# Editing a minibinder against a DUF4397 domain protein

The target is a DUF4397 domain-containing protein from a Verrucomicrobiales bacterium.

Target sequence: MRAIFKLALILAAAASAQEPEGGYARLRFVNATGMEGAVLVSLDGQKLNSRGYTSGQATGHMDVLPKNYQIGLKHDTLGESQLNLELRPGEMRAVIVLAKIGETKKEGEPPEITLDHHLLEYTVLEKGSPSSLLVLQTTPLPSLEISVAGKSCTAERFKPASMVVTGDMGQFPVVHFQQRRVCSLSFHEPADAALILYADAKGTLQHIFFKNHVR

Starting binder: MSQELIELQQELMPAIRALDQRLKNKDSSGGSSSSSDDEDTEELIEQIFRLMRRIYEYARSSRQ

Backbone model:
């Protein structure tokens, strides 16, 4: 019932139409805000989920009609954000929802914090390639250096950095920041993946790791 | 205006800019740094994370 309900909401207009020529597009939402409360997500005014998504959650890929969408994002504390996104057949996109700390507008006021987003695009690497990792960090740090299985990766704020991940089969690469363990990356087999690094409301570096494709 | 608000306004962006400058200088000099430079960089990072927590706390308390 819940899968049928989601399909009816997303494909309500498409339920009366045939499968799109050239296939569906794929869309994912990732809540990297670090704030309590949910982000409500809508596509062309239609809510994806009545409860929304909490910080640390990443959806699976959703098959959607390839068209232009107005995507609405709302969080009770952070406010609202909107984007227009054109999706073509076979395209794959992740909308990374974030809390953006900006400059103070007036003397005597704290820095502004607002709901914002980053659009992350991936492509499938060729079979036989080693695993790839796309690192995006959304903390206020202008640059964030991590090591992945001892190999350095530096991500500038809001600018994805990519790296090849190599190693023995059956060992998960470990991610460190300032010599502290952040996580291990569960590459059971070669894959294209993303690692989102963000700050939570406790002032702690957090992560969301997800695989886009298994090769 | 609370002491917390004064500290948030006066400290966060200068700390971010100071860190940015240190990272740019480190890249320009070919990565040559002393252990005291590394400690200063870590202190700036920790300060920025502490200020972030306070910003989130302020934003939450301002919720209607």
């Amino acid at each position: 019932m819940r899968a049928i309900f989601k399909l009816a909401l997303i494909l309500a207009a498409a339920a009366s139409a045939q499968e799109p020529e050239g296939g569906y597009a794929r869309l994912r939402f990732v809540n990297a805000t670090g704030m309590e409360g949910a982000v409500l997500v809508s596509l062309d005014g239609q809510k994806l989920n009545s409860r929304g998504y909490t910080s640390g959650q990443a959806t699976g890929h959703m098959d959607v009609l390839p068209k232009n969408y107005q995507i609405g994002l709302k969080h009770d504390t952070l406010g609202e954000s909107q984007l227009n996104l054109e999706l073509r057949p076979g395209e794959m996109r992740a909308v990374i929802v974030l809390a953006k700390i900006g400059e103070t507008k007036k003397e005597g006021e704290p820095p502004e914090i607002t709901l914002d987003h980053h659009l992350l695009e991936y492509t499938v690497l060729e079979k036989g390639s080693p695993s790839s990792l796309l690192v995006l960090q959304t903390t206020p740090l202008p640059s964030l250096e991590i090591s992945v299985a001892g190999k350095s990766c530096t991500a500038e704020r809001f600018k994805p950095a990519s790296m090849v991940v190599t190693g023995d089969m059956g060992q998960f690469p470990v991610v460190h920041f300032q010599q502290r363990r952040v996580c291990s990356l569960s590459f059971h087999e070669p894959a294209d993946a993303a690692l989102i690094l963000y700050a939570d409301a406790k002032g702690t570096l957090q992560h969301i790791f997800f695989k886009n494709h298994v090769r | 205006m609370s002491q917390e608000l004064i500290e948030l306004q006066q400290e966060l962006m200068p700390a971010i800019r100071a860190l940015d400058q240190r990272l740019k200088n480190k890249d320009s000099s070919g990565g040559s740094s002393s252990s005291s430079d590394d400690e200063d960089t870590e202190e700036l990072i920790e300060q920025i994370f502490r200020l972030m927590r306070r910003i989130y706390e302020y934003a939450r308390s301002s919720r209607q």

Nothing here is measured in a lab: all structures and binding effects are computed predictions.

Trial 1. L12N changes a leucine in the binder's first helix that grazes the target's I101 and P111. The predicted effect is negative, and the starting design remains the baseline. The variant cannot be placed reliably on the target. A polar amide probably suits these nonpolar neighbours less well than leucine does.

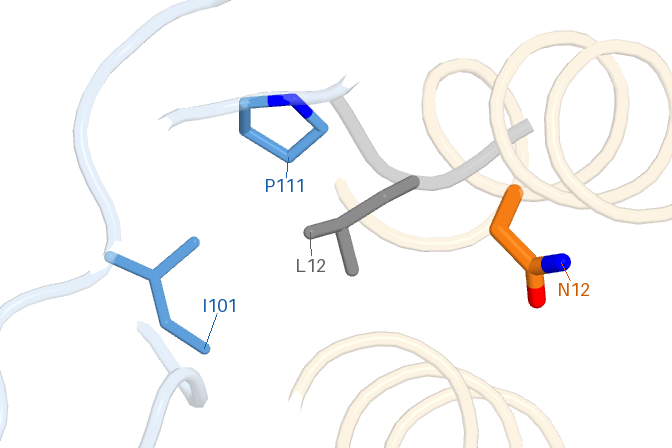
L12N beside target I101 and P111, with the old side chain gray, the new one orange and target residues blue. Dashes in these pictures mark polar contacts in a single prediction; only those that persist from model to model count as bonds in the text.

Trial 2. S2A replaces a serine near the binder's N-terminus that has no lasting contact with the target. The variant scores level with the baseline and is not kept. Alanine makes no consistent contact either, so the lost hydroxyl seems to matter little.

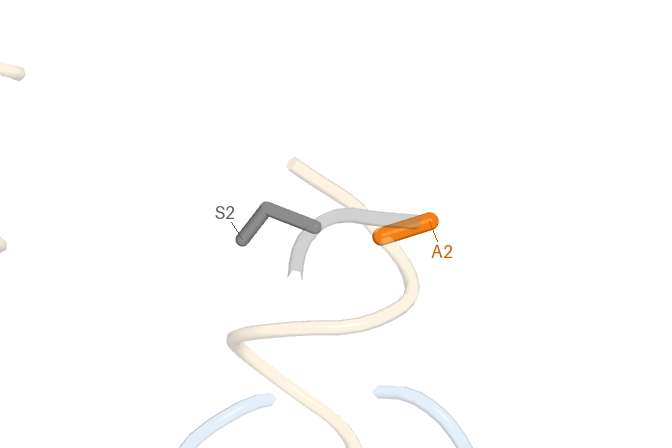
S2A, with the old binder laid onto the new pose and no target residue close enough to draw.

Trial 3. Y56N and A59E both alter the second helix. Y56 lies against target M35, I113, D200 and A201 and hydrogen-bonds to the backbone of A199, while A59 brushes T77 and I113. The pair is predicted to bind more weakly and is dropped. No dependable pose emerges. Removing a large ring or putting a charge beside I113 could each be responsible.

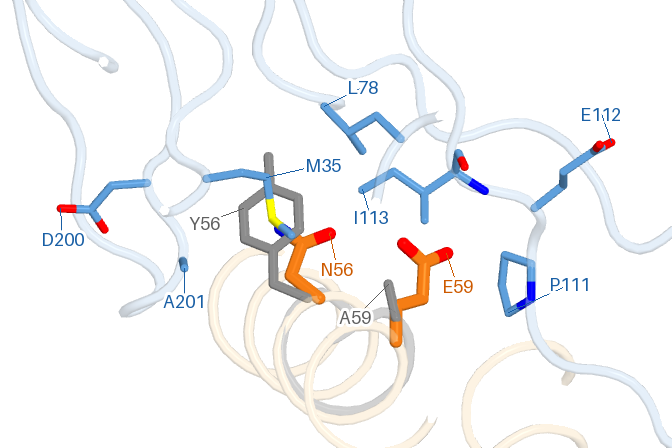
Y56N and A59E laid onto the earlier design's pose, near target M35, L78, I113, D200 and A201.

Trial 4. F49Y adds a hydroxyl to a binder ring nestled among target T139, L141, A199, G203, T204 and L205. The result is a predicted loss, so phenylalanine stays. The variant's position is uncertain, but this largely nonpolar patch may have neither room nor a partner for the hydroxyl.

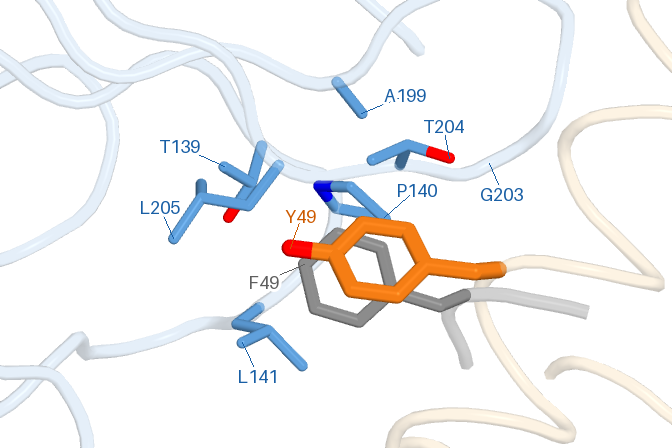
F49Y among target T139, L141, A199, G203 and L205.

Trial 5. Q9H and I55V now accompany F49Y. Besides F49's patch, this involves target T104, G108 and E109, which Q9 touches, with hydrogen bonds to the G108 and E109 backbone, and I101, P111 and I113, which I55 covers. The trio scores below the baseline and is discarded. The pose is again unresolved. Since F49Y is unfavorable alone, this says little about the other edits.

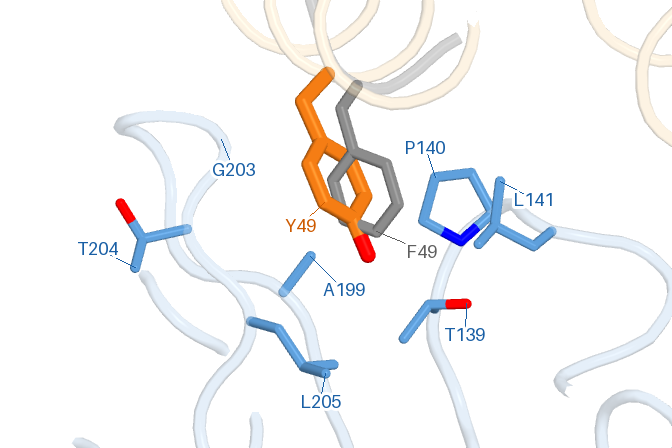
F49Y with target T139, P140, L141, A199 and L205.

Trial 6. L19R and Y58F change binder residues that rest on target prolines, P142 and P110 respectively. This variant is expected to be a weaker binder, and the baseline holds. Without a trustworthy pose, the cause could be either the new charge near P142 or the missing tyrosine hydroxyl.

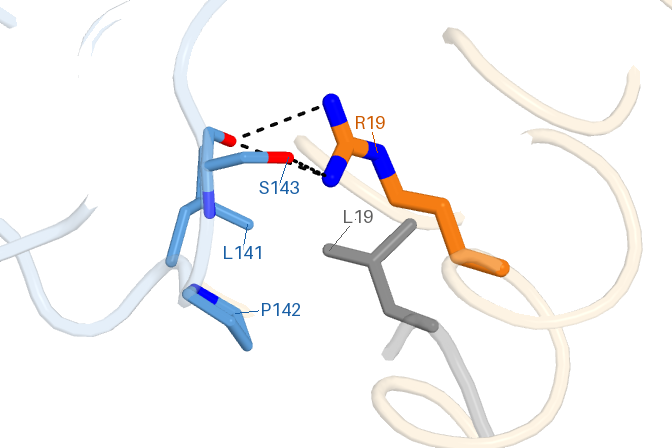
L19R near target L141, P142 and S143.

Trial 7. E46N swaps a second-helix glutamate, in slight contact with target R180, for a shorter, neutral amide. The predicted effect is positive, and this becomes the baseline. N46 skims Q178 and R180, and binder E42 now meets Q178, while Q9 loses its hydrogen bond to the E109 backbone. These small shifts do not clearly explain the gain.

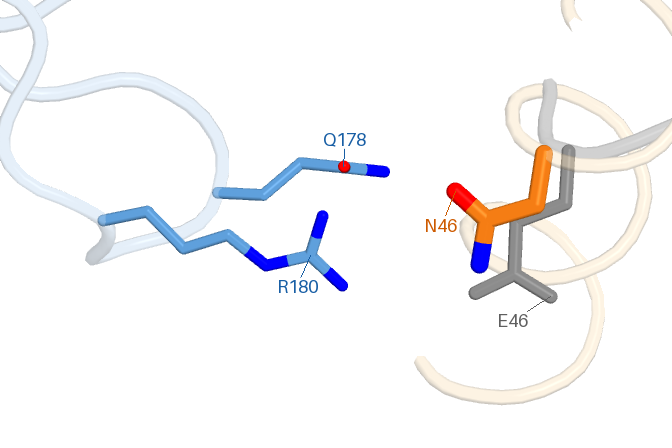
E46N beside target Q178 and R180.

Trial 8. P14A replaces a first-helix proline with no regular target contact, and M52H replaces a methionine lying against target I101, P140 and A199. The pair is predicted to bind much more tightly, and both edits carry forward. H52 gives up I101, keeps P140 and A199, and hydrogen-bonds to the D200 backbone. A14 stays off the interface, but the first helix's contacts shift: S2 gains target P110, L5 gains P111 and I6 gains G108, while Q9 loses its G108 hydrogen bond and some packing. Histidine's polar anchor and a more regular helix without proline are both plausible causes.

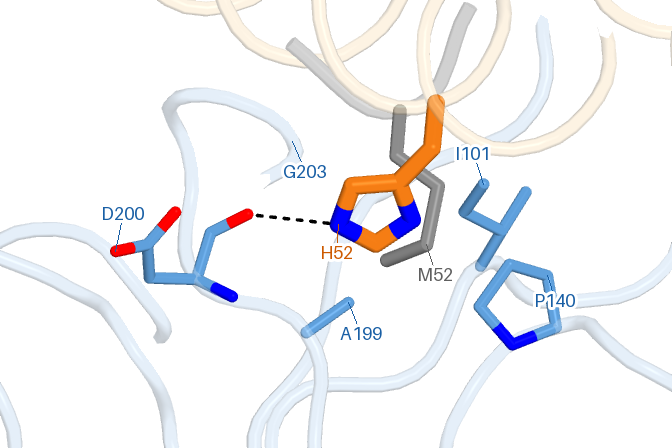
M52H with target I101, P140, A199, D200 and G203.

Trial 9. F49I and Y56F alter two binder rings. F49 sits against target T139, L141, A199 and G203, and Y56 against M35, A99, I101, I113 and A201. The predicted loss is large, and neither edit is kept. The model finds no convincing placement. Isoleucine's branch near the backbone may fit poorly, or the Y56 hydroxyl may matter, but the effects cannot be separated.

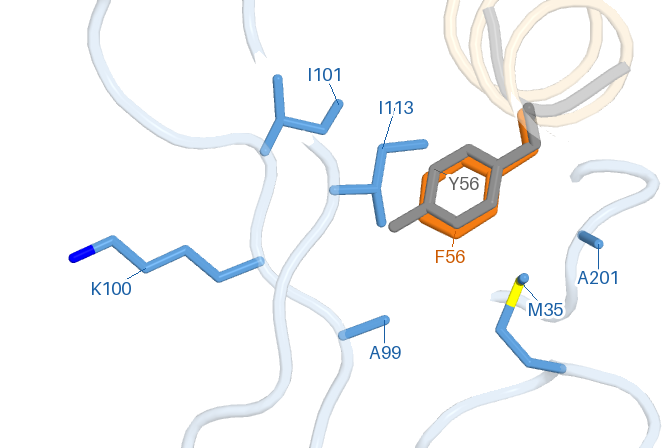
Y56F among target M35, A99, I101, I113 and A201.

Trial 10. Q9Y is paired with F49L. In this baseline, Q9 hydrogen-bonds to target T104 and the G102 backbone and touches P111, while F49 occupies its patch by L141. Predicted binding is essentially unchanged, so the baseline stands. Y9 trades the hydrogen bonds for contact with I101, keeping P111. L49 only grazes P140, L141 and G203, and binder N46 gains a hydrogen bond to Q178. A ring at 49 is apparently not essential, at least in this combination.

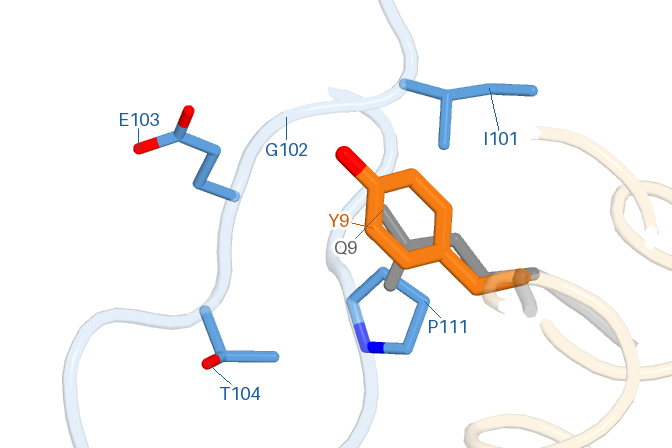
Q9Y beside target I101, G102, T104 and P111.

Trial 11. S2M, H52F and R63L install three nonpolar side chains. Binder S2 touches target P110, H52 bonds to the D200 backbone, and R63 lies against T77 and bonds to its backbone. The variant scores far below the baseline and is set aside. M2 and L63 keep their neighbours, and F52 meets I101, P140 and A199, but both hydrogen bonds vanish. Binder L19 also loses P142, and Y56 loses I101. Together with trial 8, this suggests that histidine's bond matters, though neither trial isolates it.

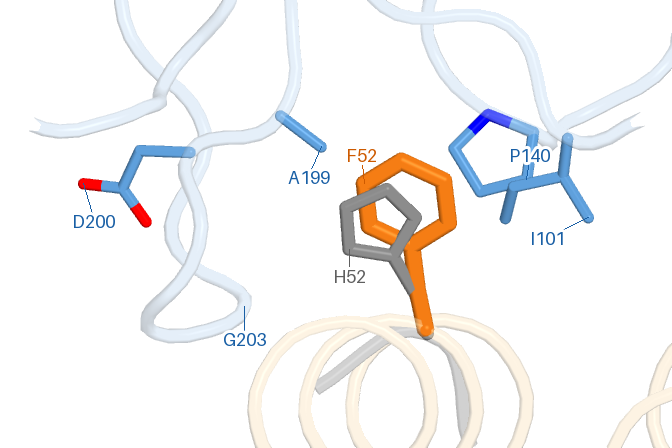
H52F with target I101, P140, A199 and D200.

Trial 12. I45V trims a second-helix side chain that contacts target L141, F177 and Q178. The predicted effect is neutral, and isoleucine stays. Valine reaches the same residues, so the extra carbon appears dispensable.

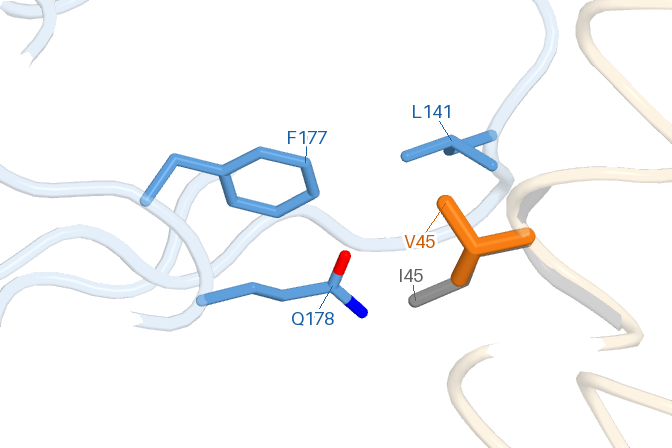
I45V against target L141, F177 and Q178.

Trial 13. M1G, Q10R and A59F come together. Binder M1 and Q10 have no persistent target contacts, while A59 touches I113. The variant is expected to be a stronger binder and takes over as the baseline. G1 and R10 remain off the interface, F59 spans target T77 and I113, and binder R60 gains a salt bridge with E36. The ring plausibly covers surface that alanine leaves open, although it is not tested alone.

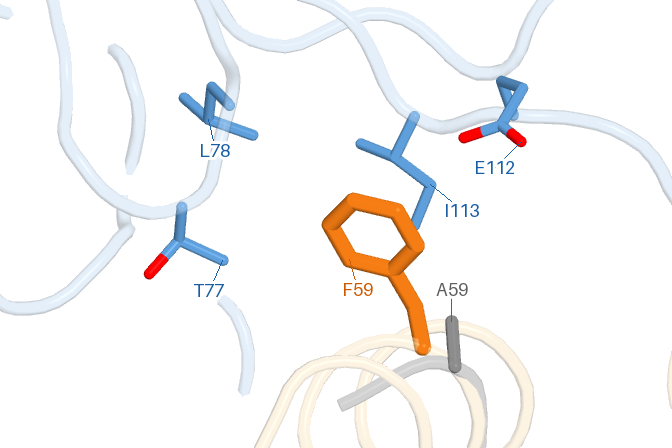
A59F near target T77, L78, E112 and I113.

Trial 14. Q9Y returns by itself, replacing the glutamine that touches target P111 and hydrogen-bonds to T104 and the G102 backbone. It scores about even with the baseline and is not adopted. Y9 again leans on I101 and P111, and binder F59 picks up L78. Nonpolar contact seems to compensate for the lost hydrogen bonds.

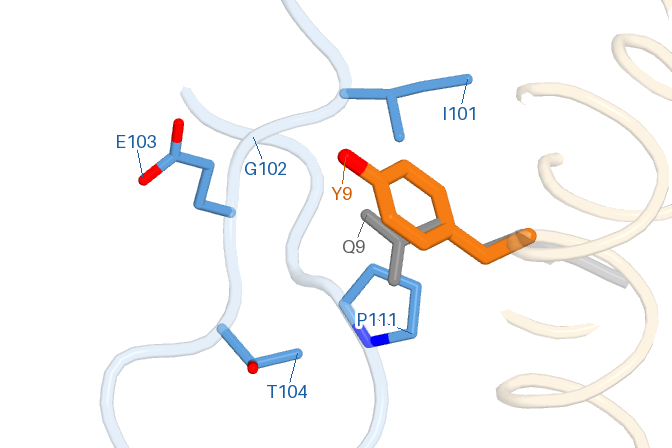
Q9Y with target I101, G102, T104 and P111.

Trial 15. L5S puts a small polar residue where a binder leucine rests on target P110 and P111. There is no clear predicted gain or loss, so leucine is retained. Serine only brushes the prolines, suggesting that close packing here contributes little.

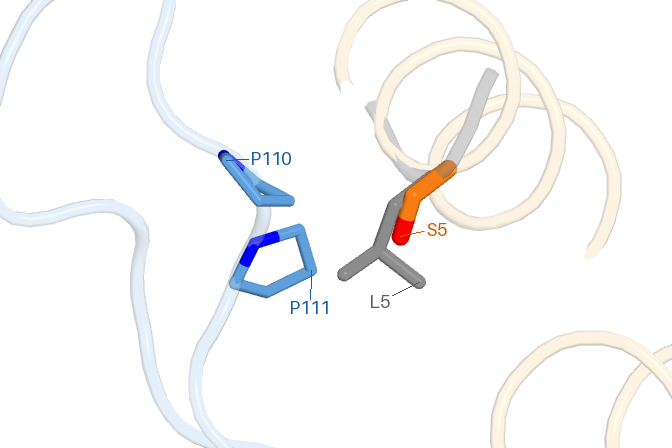
L5S next to target P110 and P111.

Trial 16. D20E, E42T and R63K alter three charged binder residues. D20 touches target P142, E42 grazes Q178, and R63 hydrogen-bonds to the T77 backbone. Predicted binding holds steady, and the baseline is unchanged. E20 and T42 keep the same neighbours, while K63 touches T77 without the hydrogen bond, which therefore looks optional.

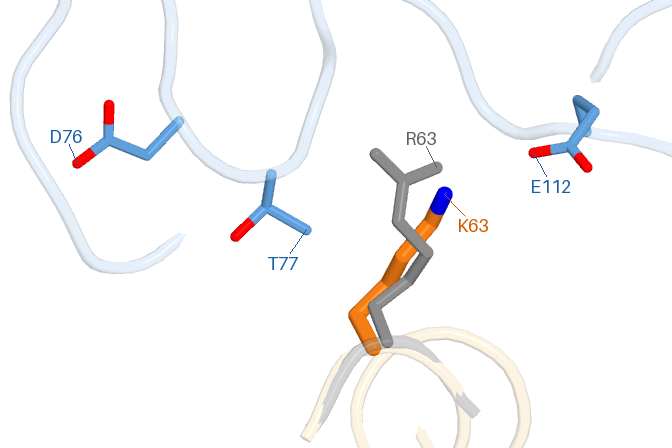
R63K near target D76, T77 and E112.

The best design is the one from trial 13, carrying M1G, Q10R, P14A, E46N, M52H and A59F. It has a confidently modelled interface and is predicted to bind far more tightly than the start.

Final binder: GSQELIELQRELMAAIRALDQRLKNKDSSGGSSSSSDDEDTEELINQIFRLHRRIYEYFRSSRQ

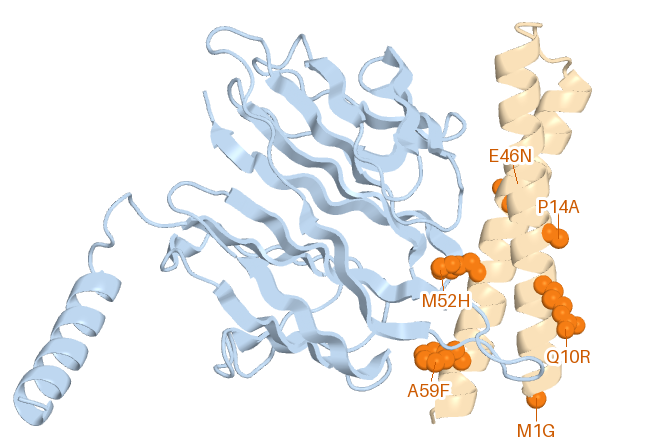
The final complex, with the target pale blue, the binder pale orange and side chains that differ from the start as orange spheres.

What does this target want? The predictions favor a mostly nonpolar face on the binder's second helix. Position 45 takes isoleucine or valine against target L141 and F177, with I48 alongside on P140 and L141. Position 49 suits phenylalanine, with leucine tolerated in one combination. I55 and Y56 cover the area around target I101, and Y56 extends to M35 and I113.

The favored design adds histidine at 52 to reach the target's D200 backbone, phenylalanine at 59 over T77 and I113, and a salt bridge from R60 to E36. It also has alanine in place of proline at 14. These features all arrive through combined edits, so their individual worth is uncertain. Asparagine in place of glutamate at 46 is a predicted gain on its own.

The first helix runs from the target's loop around P110 to P142 and tolerates serine at 5 or tyrosine at 9. The predictions argue most directly against asparagine at 12 and tyrosine at 49. Combined edits also suggest caution with replacing H52 or Y56, or introducing isoleucine at 49, arginine at 19 or glutamate at 59.